Scientist: The target is the IMS import disulfide relay-system CHCH-CHCH-like Cx9C domain-containing protein from Dimargaritaceae, possibly just one domain of it.

Target sequence: MDGTLDEVTKHCGLQLRLYTDCIDTNKDTWQQTCLQQRQALTRCSETHVTLLKLVKEQCADVIKSYDQCVQTHSTNPEECVNALKALYDCTQRVAQDQPPKSVPPADS

Starting binder: KKKEILEMLIEELKKMPGLSDEDIDFFEEEVEEAEKKGESLDKLIAAAVIMLDGGPAFAKIILSFMREERRRRRR

In silico complex, binder last:
Amino acid sequence: MDGTLDEVTKHCGLQLRLYTDCIDTNKDTWQQTCLQQRQALTRCSETHVTLLKLVKEQCADVIKSYDQCVQTHSTNPEECVNALKALYDCTQRVAQDQPPKSVPPADS
Amino acid sequence: KKKEILEMLIEELKKMPGLSDEDIDFFEEEVEEAEKKGESLDKLIAAAVIMLDGGPAFAKIILSFMREERRRRRR
């Protein structure tokens, strides 16, 4: 997996375990019973995965536009190709502007 | 089991508007590849959760990141 999703497992392992344990215990009702654990995992992921946080913040308008379009045109998603292109363009711009994570090696 | 959890999450993703059959097939392929390699499914569970909470646009974004990473793995 890319470094983006690796950060989730490094920093949000507790939230992930709590969510999966909740599902294992509540398989009949998990969508509602485990909603707090799901949201905690999502919040943790957005906190520690800078790219997701920045995209959500800087691309909010195109995210909203695409979401509204596909809900309106659920049977004809080609109506949303321009909104999707705008979404990808914004996401790529944010990804290219993100400074690299750097931690100096102790002896390199 | 984490595989069963992923299957449950994938069934919810199939209900989401804006995801194509190709998007779902791609995600399922990544799950199968991780299992064959004996890798943890934790990243994939986290990805599914982010997609479900984030909605269709975020799901497309997450899948785009995963496709780019697969391309880098395969040169």

The structures and binding effects here are model predictions, so experiments could show something different.

Would the binder replacements D53H, G54L and F65W likely compromise its hold on the target?

Colleague: Unlikely; the hold would probably tighten, making this the running best. H53 trades a salt bridge with target R38 for a hydrogen bond and also reaches Q39. L54 meets target T42, where glycine had no side chain to offer, and W65 covers target T4, L51 and L52, leaving T91. Added packing may explain the gain, but the replacements share the credit.

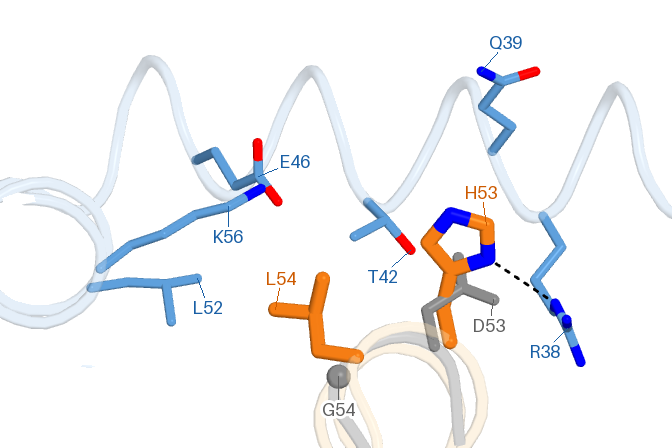
D53H and G54L near target R38, Q39 and T42, with old side chains gray, new ones orange and target residues blue. Only one of the repeated predictions is pictured each time, with dashes for its possible hydrogen bonds; the text counts only contacts that most of the models share.

Scientist: Before I order A46V, L54F and A57V together, do they hurt binding?

Colleague: Yes, predicted binding suffers, so we drop them. V46 adds target L16, but F54 shifts from target T42 to E46, and V57 loses its backbone hydrogen bond to target D67. The extra bulk may unsettle the fit.

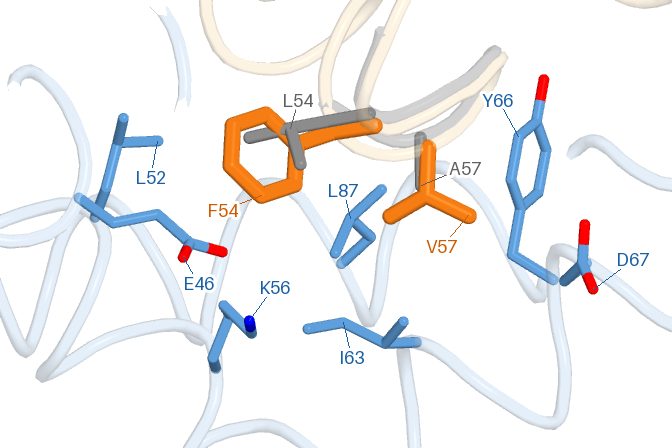
A57V and L54F near target E46, I63, Y66 and D67.

Scientist: Are K43R, K60L and E69K likely to hurt the interaction?

Colleague: Yes, they likely do. Position 43 loses its salt bridge to target D6, though K69 forms one instead. L60 keeps target Y66 but no longer reaches L84 or Y88, so lysine's length may be useful.

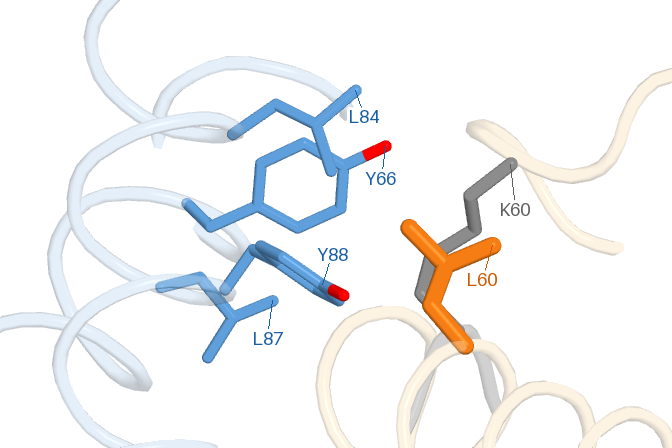
K60L near target Y66, L84 and Y88.

Scientist: Would H53E, A57G and F58M loosen the hold?

Colleague: It probably stays about the same, so the running best stands. E53 makes a salt bridge with target R38 but leaves Q39. G57 gives up alanine's packing while retaining the backbone bond to target D67, and M58 keeps target L52 and K56 but loses V55 and I63. Gains and losses may cancel.

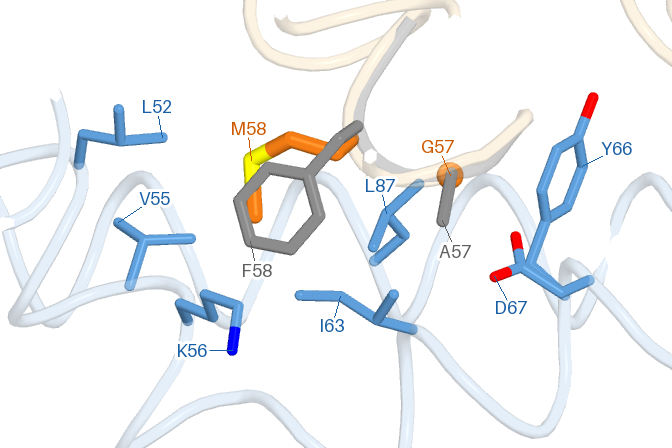
F58M and A57G near target L52, K56, I63 and D67.

Scientist: Before K60Q goes on the order sheet, does it hurt binding?

Colleague: No, it's predicted to be essentially neutral, and we keep lysine. Glutamine still lies against target Y66, L84 and Y88, adding a hydrogen bond to Y88, while binder G18 loses its bond to Y66. The positive charge seems dispensable.

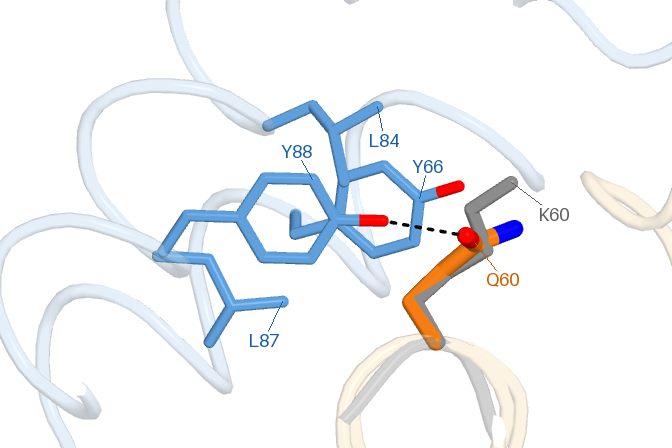
K60Q near target Y66, L84 and Y88.

Scientist: Could you tell me whether M8E, D42V and K60W are likely to hurt the interaction?

Colleague: Yes, they likely hurt it badly. Binder M8 nestles against target I23, K27 and W30, whereas glutamate hardly makes contact. V42 adds target T9, and W60 exchanges target Y66 for L87. Putting a charge beside a largely hydrophobic patch is a plausible cause, though the tryptophan's bulk could also matter.

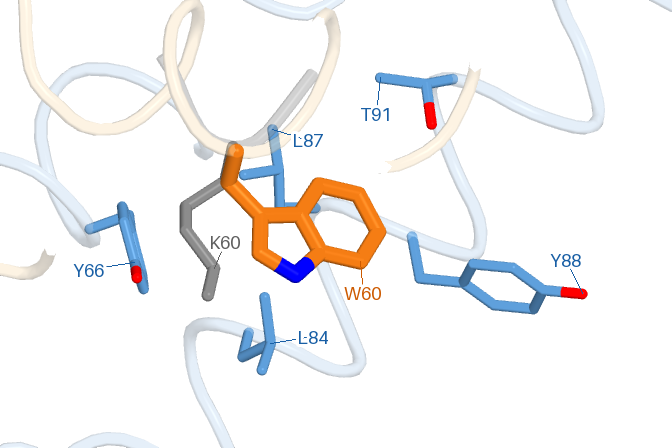
K60W near target Y66, L84, L87 and Y88.

Scientist: Would L52I, H53Y and I61V compromise the hold?

Colleague: Yes, they would likely weaken it. Y53 loses histidine's hydrogen bond to target R38 and its contact with Q39, which may be the cost. I52 has no lasting contact, while V61 still meets target L87 and T91.

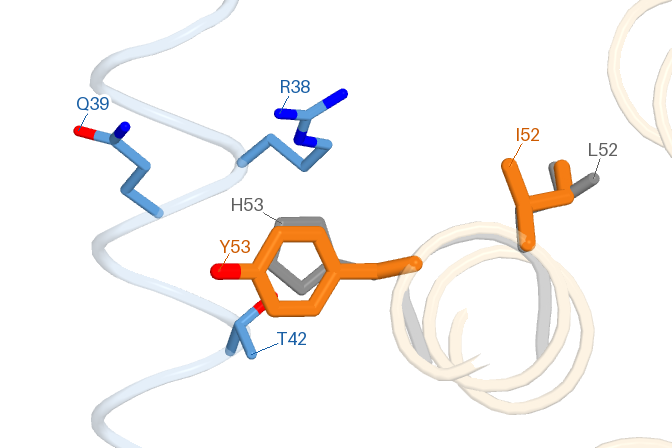
H53Y and L52I near target R38, Q39 and T42.

Scientist: Before I order A57G alone, does binding suffer?

Colleague: No, the prediction is essentially unchanged, and alanine stays. Its contacts with target I63, Y66 and L87 disappear, but the backbone bond to D67 survives, and binder I61 picks up target I63. The methyl group appears optional.

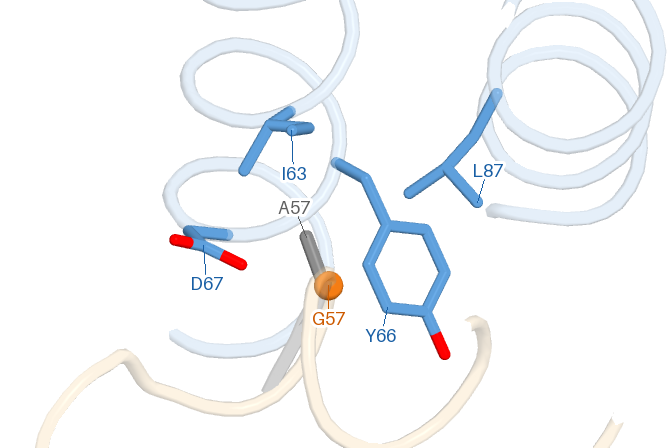
A57G near target I63, Y66, D67 and L87.

Scientist: Are G18Q, F58I and M66Q likely to hurt the interaction?

Colleague: No, it probably stays about the same, as does the running best. Q18 swaps a backbone bond to target Y66 for contact with V70. I58 retains only target L52, and binder position 66 contributes little either way. New contacts elsewhere, such as binder W65 with target V55, may compensate.

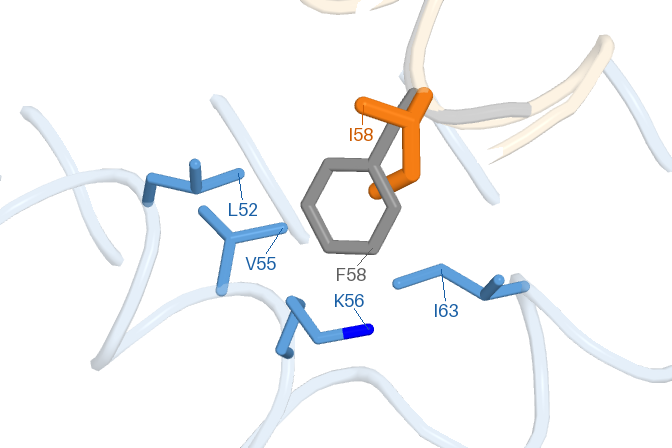
F58I near target L52, V55, K56 and I63.

Scientist: Would V49A likely compromise the hold?

Colleague: Unlikely; the hold would probably tighten greatly, and this design becomes the running best. Valine touches target Y19, R38 and L41, while alanine touches only Y19, and binder L52 now settles against R38. The contacts alone don't explain so large a gain. Perhaps the branched valine crowds the site, and alanine, which also favors helices, lets this helix sit better.

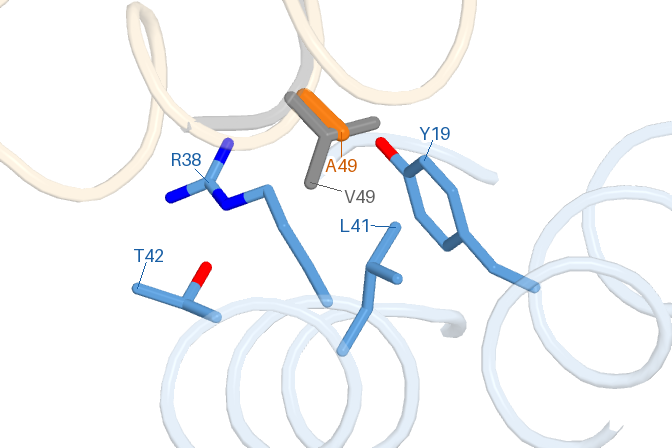
V49A near target Y19, R38 and L41.

Scientist: Before I order F27I, P56L and A57P, do they hurt binding?

Colleague: Yes, predicted binding weakens. Position 27 stays off the interface, and L56 keeps proline's partners, target Y66 and V70. P57, lacking a backbone NH, loses the hydrogen bond to target D67, and binder P17 and G18 lose their contacts too. That missing bond is a reasonable suspect.

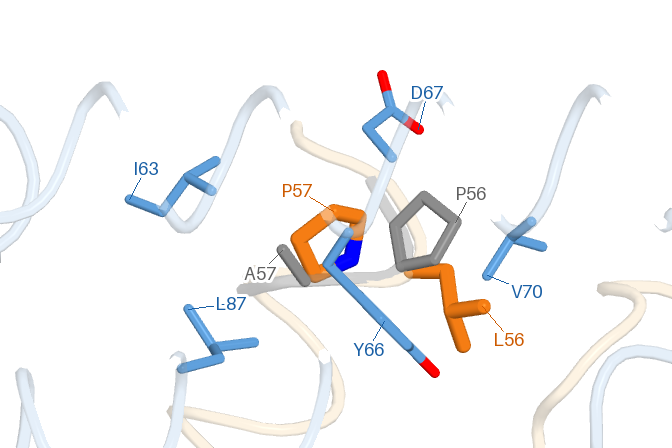
A57P and P56L near target Y66, D67 and V70.

Scientist: Is A57Y likely to hurt the interaction?

Colleague: Yes, it likely hurts a great deal. Tyrosine forms hydrogen bonds with target T91 and the backbone of L87 and Y88, but abandons I63, Y66 and D67. Binder P56 also comes away from target Y66 and V70. The ring seems too large for alanine's place, and its new bonds don't make up for the disruption.

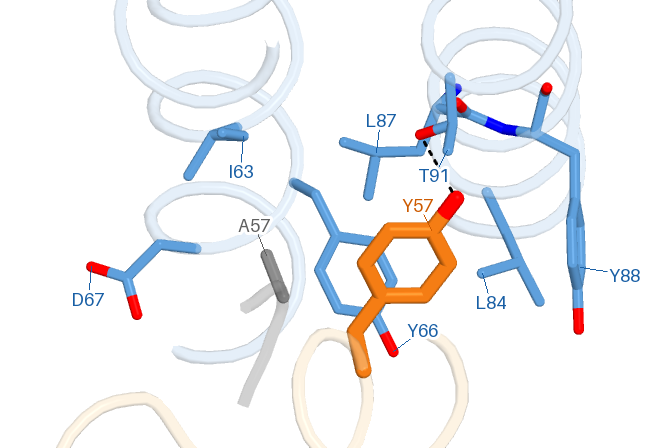
A57Y near target Y66, D67, L87, Y88 and T91.

Scientist: Would E39K loosen the hold?

Colleague: It probably stays the same, so we keep glutamate. This binder loop position makes no stable target contact with either charge.

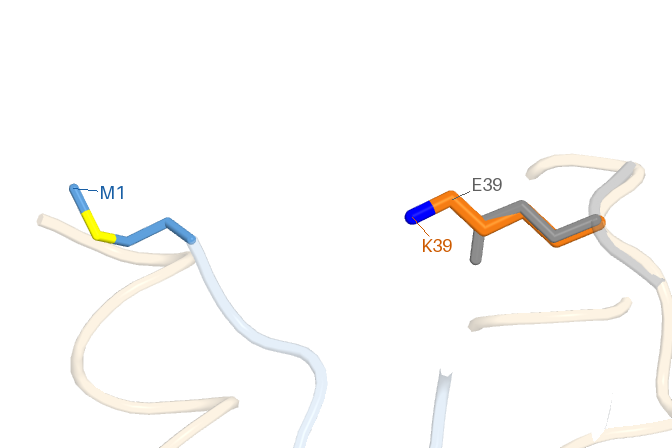
E39K with target M1.

Scientist: Before I put K1S, E4T and F58M on the order sheet, do they hurt binding?

Colleague: No, they're predicted to help, giving a new running best. Position 1 only grazes target D24, before and after, and T4 gives up the salt bridge to target K27. M58 keeps target V55, K56 and I63 but leaves L52, while binder L54 gains K56. These contacts don't clearly explain the gain, and no replacement can be singled out.

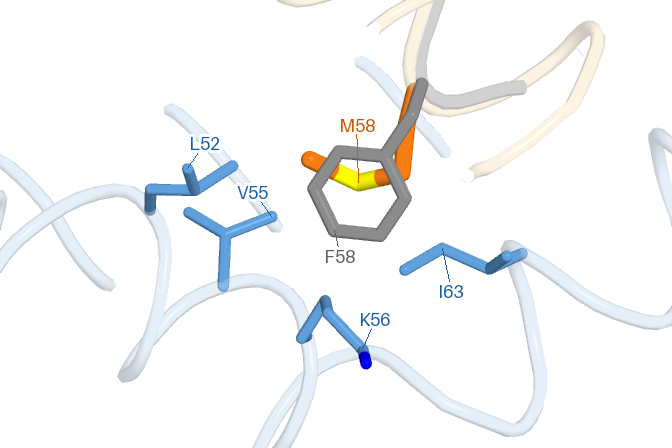
F58M near target L52, V55, K56 and I63.

Scientist: Are E12S, A49V and P56Y likely to hurt the interaction?

Colleague: Yes, and probably severely. S12 loses glutamate's hydrogen bond to target Q31 and most of its contact with W30. V49 regains target L41 as binder L52 leaves R38, while Y56 spreads onto target D67 and Q71. Restoring valine undoes a large predicted gain, so it is a strong suspect, though the others may contribute.

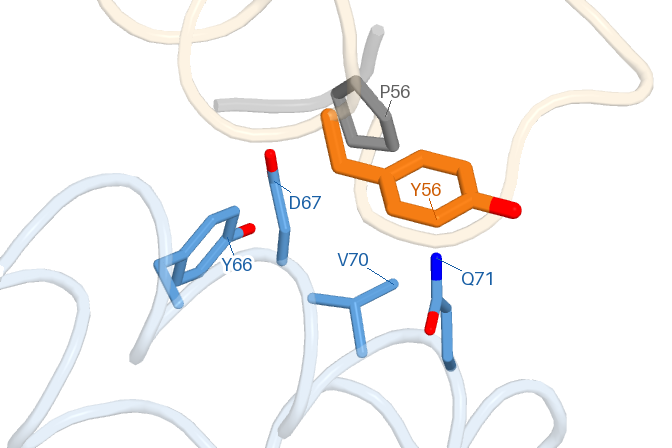
P56Y near target Y66, D67, V70 and Q71.

Scientist: Would A57G compromise the hold in this running best?

Colleague: Unlikely; it probably stays the same, and we keep alanine. Again the side-chain packing goes, the backbone bond to target D67 persists, and binder I61 moves against target I63.

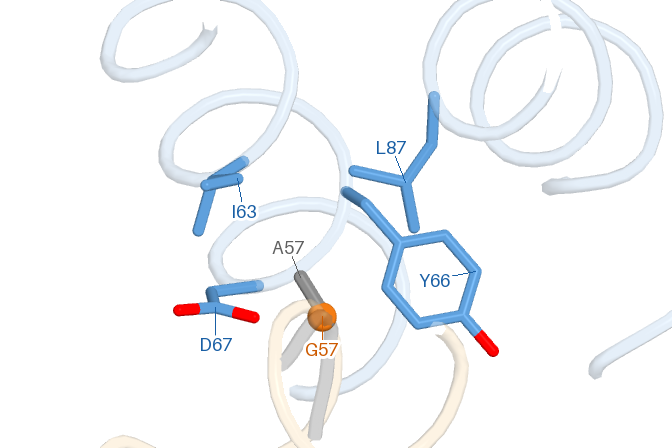
A57G near target I63, Y66, D67 and L87.

Scientist: Which design is best overall?

Colleague: The one carrying K1S, E4T, V49A, D53H, G54L, F58M and F65W. It is predicted to bind far better than the start, with a confidently modelled interface.

Final binder: SKKTILEMLIEELKKMPGLSDEDIDFFEEEVEEAEKKGESLDKLIAAAAIMLHLGPAMAKIILSWMREERRRRRR

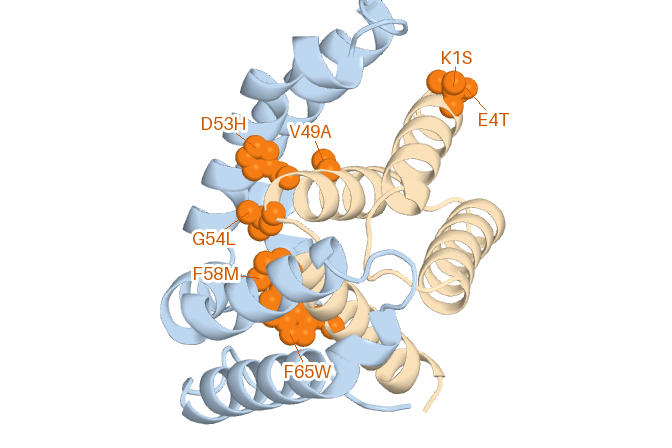
The final complex, with the target pale blue, the binder pale orange and side chains that differ from the start as orange spheres.

Scientist: What does this target want from a binder?

Colleague: The predictions favor small residues at two binder positions: alanine at 49, against target Y19, and alanine or glycine at 57, preserving the backbone bond to target D67. Position 60 accepts a long, polar lysine or glutamine beside target Y66 and L84.

The remaining preferences are less certain, since they come from combined replacements. They favor hydrophobic M8 and hydrogen-bonding E12 around target W30 and Q31, K43 paired with target D6, and a hydrogen-bonding partner such as H53 for target R38. L54, M58, I61 and W65 supply nonpolar packing, with some latitude at 58.

Avoid valine at 49 and tyrosine at 57, and be wary of valine or proline at 57, a negative charge at 8, and leucine or tryptophan at 60. In these predictions, a side chain that fits can matter more than one that adds contacts.